The binder covers a mostly helical surface of a UBA domain-containing protein from Panicoideae, where tyrosines and a leucine lie among acidic and small polar side chains. It is a nanobody of 114 residues, numbered sequentially along the chain rather than by an antibody scheme.

Target: MVMYLRHPDAASKLLSSGFSLEDCTSRAQRLFKDDNHMLYSALTLLRQNIEIRQSFMTLEESYARGYIEYELKDSGML

Starting binder: QVQLVESGGGLVQAEGSLRLSCLVSGDIGSEYMIGWYRQAPGKQREFVARIFSNDKTFYADSVRGRFTISKDNSKKTLYLQMGSLQPEDTAVYYCRLFSRGSYWGQGTQVTVSS

The predicted pose of the binder on its target:
Amino acid sequence: MVMYLRHPDAASKLLSSGFSLEDCTSRAQRLFKDDNHMLYSALTLLRQNIEIRQSFMTLEESYARGYIEYELKDSGML
Amino acid sequence: QVQLVESGGGLVQAEGSLRLSCLVSGDIGSEYMIGWYRQAPGKQREFVARIFSNDKTFYADSVRGRFTISKDNSKKTLYLQMGSLQPEDTAVYYCRLFSRGSYWGQGTQVTVSS
């Protein structure tokens, strides 16, 4: 059961974001299941960067893995 | 083969407006995201705004309500309309495209004086 925040704007913002770490983790586990090293690095990046989570979750899956690989390269984590 | 060329930067007074353009050349396909980042002297580069091929947009909190991102597919051009500019908006603004690869423009300087 999902508990909504008491403040309507806060609850709306949480729901509309669609970028919870849980959702990002599930998608990353599916997309990077063949490479545990990459999965760990991707999860670290996603945990630390909300704007990267937004893009990762908005892109179609065929592009989302490649996007994360470029972001890891740009951040020096690859 | 993909190239991004920013233009429209310059010197503007506080509370003024400026419109940046980013001309995209090359084949970028039907699925992409494109946006703006900025870097002020001595600071890390930061996200400003982003628009996706499906027209969904995201903004950094610091610019929400003041800046508007848009695109014109027929002209292959990305825009950033910047309003209510403040000195802290002074930075080099970079256009970035992600499609099958990640591409950056050369940057355009925006300087906001008080």

The covered surface runs roughly from target E51 to D74. All structures and binding effects here are computed predictions, not measurements. Each variant is built on the current lead, initially the starting binder, and compared with it. Substitutions always refer to the binder.

## Variant 1: S99D/R100Y

Set against the current lead, S99D/R100Y is predicted to bind about equally well. In CDR3, position 99 only grazes target Y63, whether as serine or aspartate. R100 brushes target Y63 and Y70, whereas Y100 packs against Y63 and hydrogen-bonds to it. The added contacts bring no evident gain, and the lead stays.

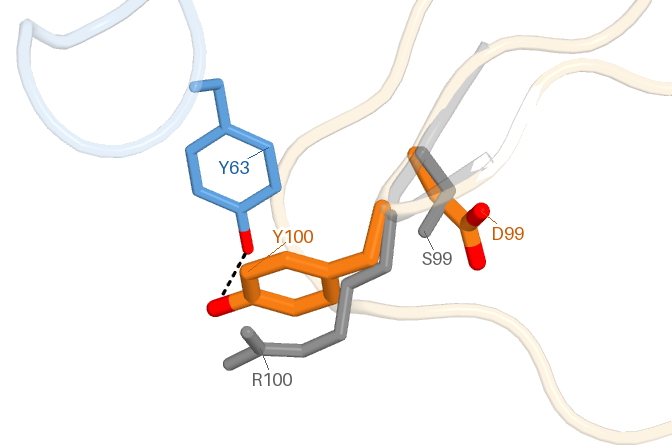
S99D and R100Y beside target Y63, with old side chains gray, new ones orange and target residues blue. Throughout, dashed lines are the polar contacts of just the one model drawn; some don't hold up in repeat predictions, and the text doesn't count them.

## Variant 2: E31S/R50G/S102A

E31S/R50G/S102A leaves the predicted hold on the target far looser. In the lead, E31 of CDR1 contacts target E60 and Y63, while S102 of CDR3 rests on Y70. R50 of CDR2 forms a salt bridge with target E51 and hydrogen-bonds to its backbone and to S55. Glycine can replace none of these side-chain bonds, a plausible cause, though three substitutions share the result. The variant has no reliable pose.

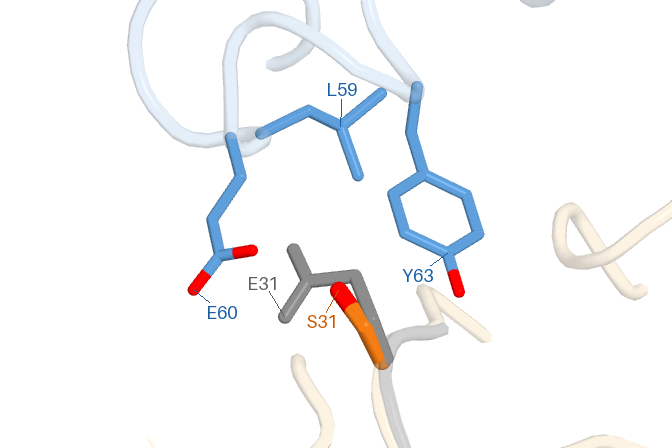
E31S near target L59, E60 and Y63, with the variant laid onto the lead's pose.

## Variant 3: S102A

In the S102A variant, the modelled hold is essentially unchanged. Alanine rests on target Y70 as serine does, so the hydroxyl appears dispensable. The lead stays, and suspicion for the previous loss shifts to E31S and R50G.

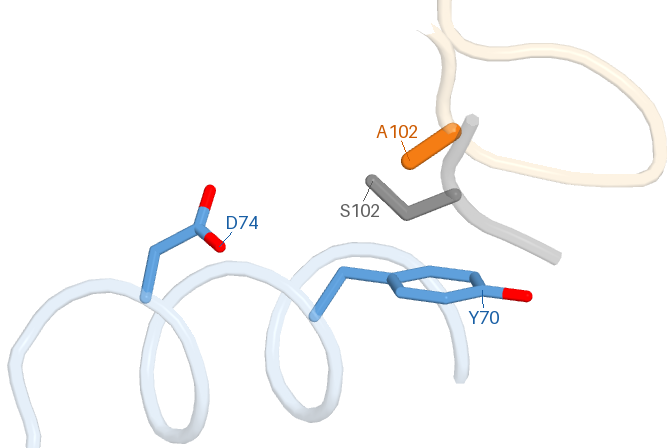
S102A with target Y70 and D74.

## Variant 4: R50L/F98Y/S102Y

R50L/F98Y/S102Y is predicted to bind far more weakly than the lead. Leucine removes the positive charge facing target E51. The tyrosines add bulk at 102 and a hydroxyl at 98, where the CDR3 phenylalanine nestles among target L59, Y63, G66, Y67 and Y70. No dependable pose emerges, and the effects cannot be separated.

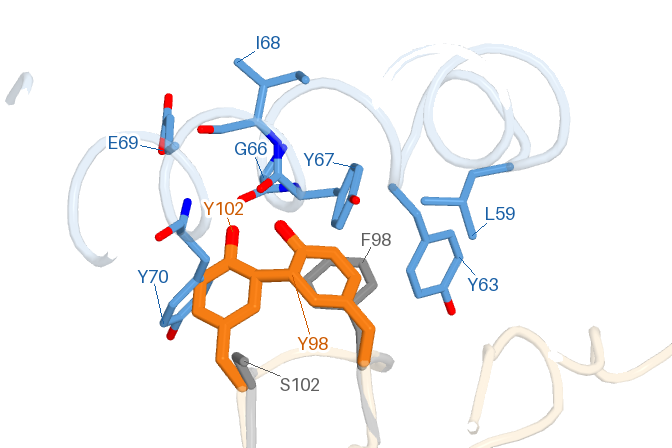
F98Y and S102Y, laid onto the lead's pose, near target L59, Y63 and G66 through Y70.

## Variant 5: F52Q/S99A

F52Q/S99A greatly loosens the computed hold. F52 in CDR2 lies against target S55, T58 and L59, while S99 hardly reaches Y63. Trading a broad nonpolar ring for a flexible amide is the likelier cause, although it is not tested alone. The variant cannot be placed with confidence.

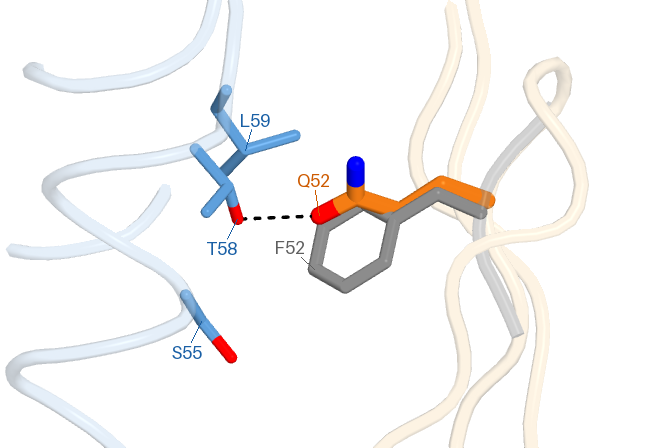
F52Q with target S55, T58 and L59.

## Variant 6: F52T/F98V

With F52T/F98V, the predicted hold is much weaker. Both rings that touch target L59 give way to short, branched side chains, which probably cannot cover the same surface. No trustworthy pose remains to show which loss matters more.

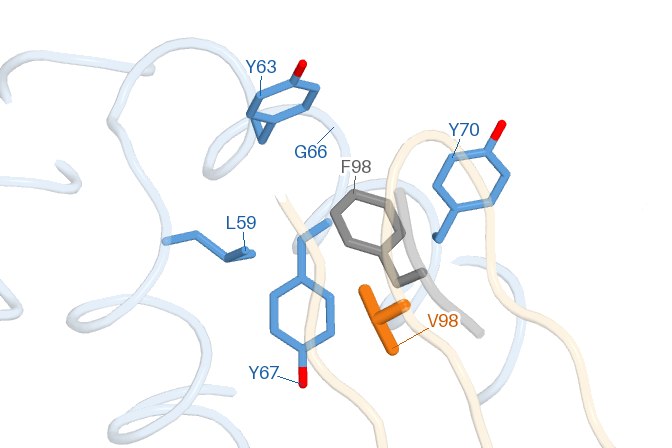
F98V with target L59, Y63, G66, Y67 and Y70.

## Variant 7: R96E

Compared with the lead, R96E is inferior in predicted binding. R96 in CDR3 forms salt bridges with target E71 and D74. Glutamate would put a negative charge beside both, presumably turning attraction into repulsion, and the pose becomes uncertain. This lone substitution shows that position 96 matters in the model.

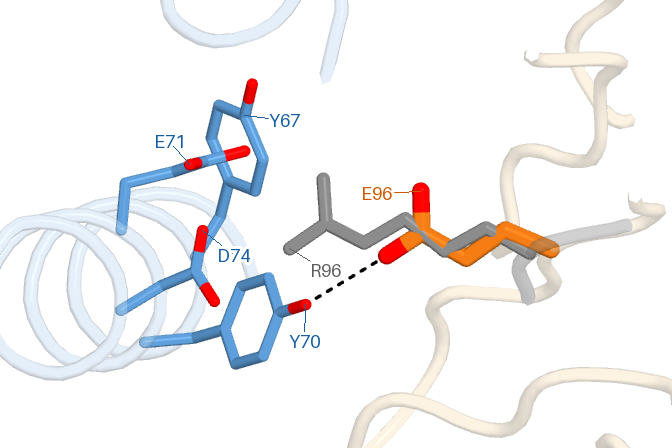
R96E with target Y67, Y70, E71 and D74.

## Variant 8: E31N/R50W

E31N/R50W leaves the modelled hold far looser. Asparagine removes a negative charge close to target E60, which might be expected to help. Tryptophan, however, puts a bulky neutral ring where arginine pairs with target E51. No convincing pose is found, as in both earlier variants lacking a charge at 50.

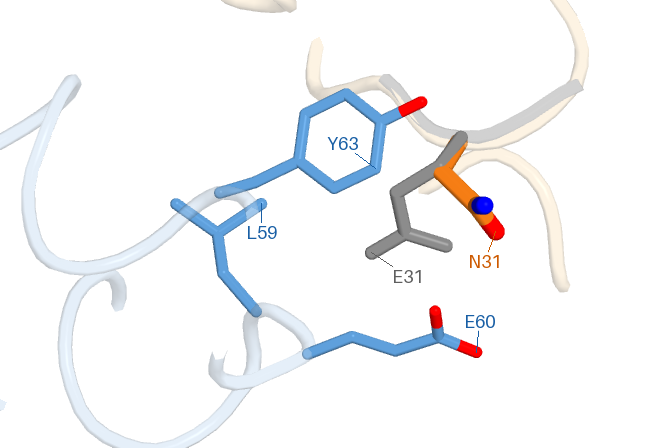
E31N near target L59, E60 and Y63, with the variant laid onto the lead's pose.

## Variant 9: S102M

In the S102M variant, the predicted hold is stronger. Serine touches only target Y70, while methionine packs against both Y67 and Y70. Its long, flexible, nonpolar side chain suits aromatic faces, and since alanine makes no difference, reach is the likely advantage. S102M becomes the current lead.

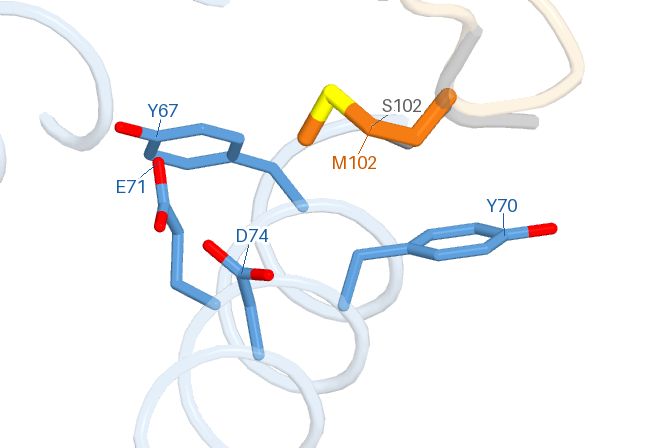
S102M with target Y67, Y70, E71 and D74.

## Variant 10: R96Q/G101F

Against the new lead, R96Q/G101F is predicted to bind less well. Q96 loses the salt bridges to target E71 and D74. G101 in CDR3 skims target Y70, but the larger F101 finds no lasting contact. Elsewhere, binder K56 gains packing on target T58, while R50 loses its hydrogen bond to the E51 backbone and its packing on S55. The result fits a need for positive charge at 96, though F101 may contribute.

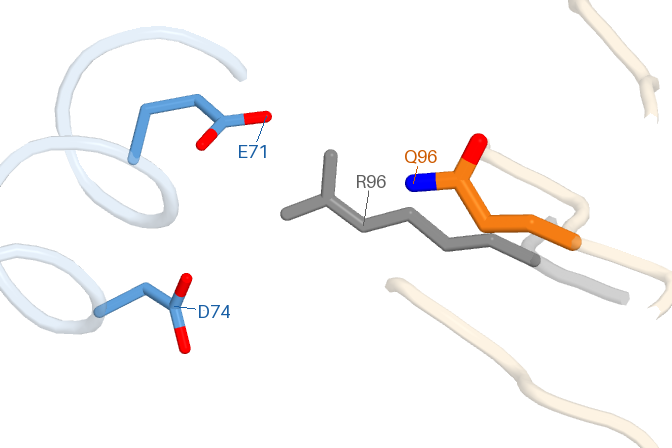
R96Q with target E71 and D74.

## Variant 11: F98Q

F98Q makes the computed hold far looser, and no reliable pose survives. This substitution isolates the ring that sits among target L59, Y63, G66, Y67 and Y70. A polar amide probably cannot replace a flat hydrophobic face in that tyrosine-lined hollow.

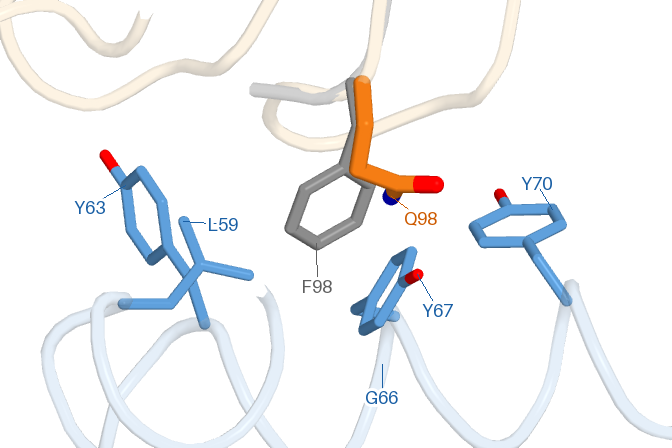
F98Q with target L59, Y63, G66, Y67 and Y70.

## Variant 12: E31N/M102S

In the E31N/M102S variant, the modelled hold is weaker. N31 still touches target E60 and Y63, shedding both the like-charge proximity and the hydrogen bond to the E60 backbone. S102 gives up target Y67, undoing the earlier gain, which may explain the decline. Binder R50 recovers a salt bridge with target E51 that the current lead lacks, yet the variant is not kept. Because N31 permits a pose here, R50W looks the likelier cause in variant 8.

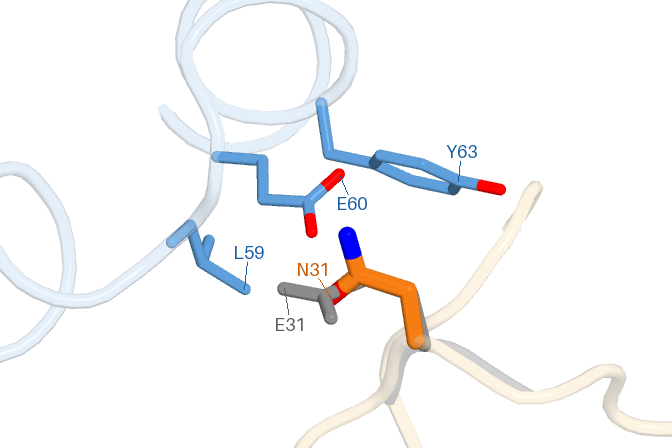
E31N with target L59, E60 and Y63.

## Variant 13: I28V/R50K

Set against the lead, I28V/R50K is superior in predicted binding. Position 28 in CDR1 has no stable target contact before or after. K50 keeps the hydrogen bonds to target S55 and the E51 backbone, trades packing on S55 for packing on E51, and restores the E51 salt bridge. Binder R96 meanwhile loses its bridge to target D74. Lysine keeps the charge on a slimmer side chain and probably drives the gain, although it is not isolated. Both substitutions enter the lead.

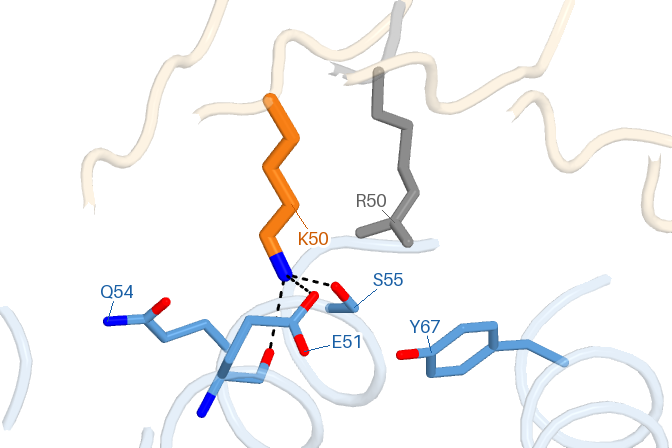
R50K with target E51, Q54, S55 and Y67.

## Variant 14: F98Y/S99I

F98Y/S99I loosens the predicted hold. Y98 still packs on target L59, G66 and Y67 and gains hydrogen bonds to the backbone of Y63 and Y67, but loses packing on Y63 and Y70. I99 drops serine's faint contact with Y63. The new bonds may not repay the lost packing and the cost of burying a hydroxyl, though S99I could also play a part.

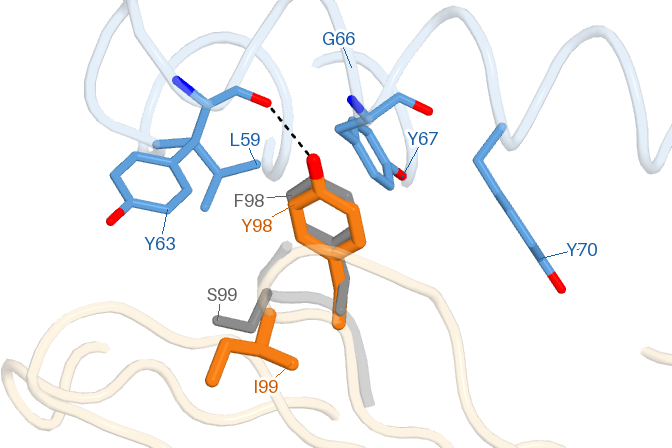
F98Y and S99I with target L59, Y63, G66, Y67 and Y70.

## Variant 15: S30P/Y32P/M33L

With S30P/Y32P/M33L, the computed hold is stronger. In CDR1, S30 and Y32 make no persistent target contact, whereas P30 packs on target Y63 and P32 on L59 and Y63. L33 keeps methionine's contact with Y67 but loses S55. Prolines offer nonpolar rings and may also stiffen the loop.

Binder E31 loses its contacts with target E60, including the unfavorable charge pairing. Binder F58 gains packing on target T58, R96 regains D74, and R100 makes a backbone hydrogen bond to Y70. No single substitution can claim the credit, and all three enter the lead.

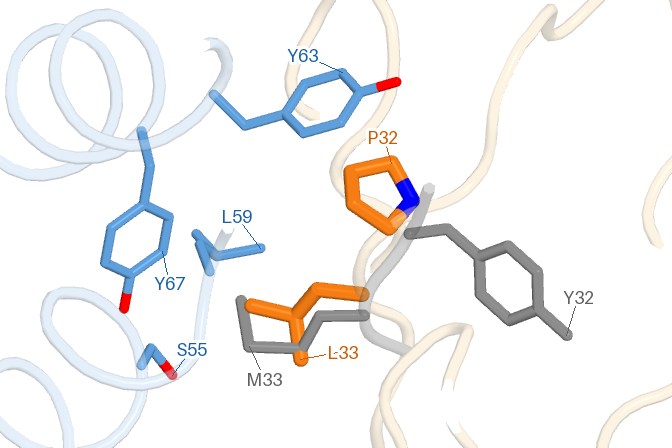
M33L and Y32P with target S55, L59, Y63 and Y67.

## Variant 16: L33R/F58N/R96A

L33R/F58N/R96A is predicted to bind far more weakly than the lead. Arginine brings a charge to where leucine packs on target Y67. Asparagine removes the CDR2 ring lying on target Q54 and T58, and alanine cannot bridge to E71 and D74. Any of these could hurt, and no credible pose remains to distinguish them.

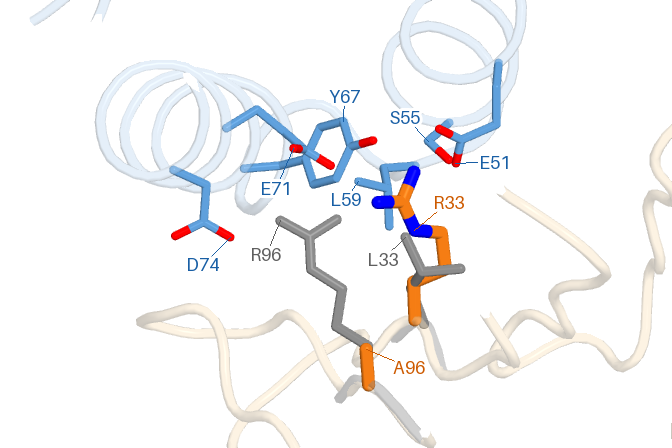
L33R and R96A, laid onto the lead's pose, near target E51, S55, L59, Y67, E71 and D74.

## What the target wants

The best design is variant 15, carrying I28V/S30P/Y32P/M33L/R50K/S102M. It is predicted to bind far better than the starting binder, with moderate confidence in the modelled interface.

Final binder: QVQLVESGGGLVQAEGSLRLSCLVSGDVGPEPLIGWYRQAPGKQREFVAKIFSNDKTFYADSVRGRFTISKDNSKKTLYLQMGSLQPEDTAVYYCRLFSRGMYWGQGTQVTVSS

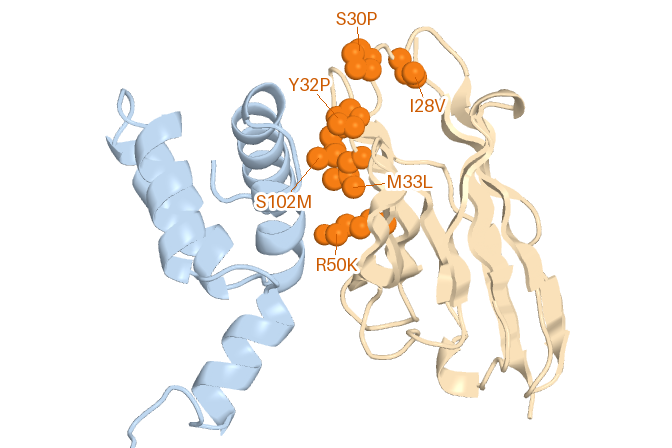
The final complex, with the target pale blue, the binder pale orange and side chains that differ from the start as orange spheres.

The predictions favor a nonpolar center flanked by positive charges. At the center, binder F98 fills the hollow formed by target L59, Y63, G66, Y67 and Y70, and methionine at 102 extends the cover over Y67 and Y70. Rings at 52 and 58 cover the region around target T58, while P30, P32 and L33, favored as a set, meet L59, Y63 and Y67.

On one flank, target E51 calls for a positive residue at binder 50, apparently best as lysine, with framework Y37 and F47 alongside. On the other, target E71 and D74 favor arginine at 96, with framework W104 also hydrogen-bonding to D74.

The predictions argue against removing either charge, placing an acid at 96, or making the rings at 52 and 98 smaller or more polar, although much of this evidence comes from combined substitutions. Extra hydrogen bonds alone are a poor guide, since the variants that add them through tyrosine at 98 or 100 bring no predicted gain.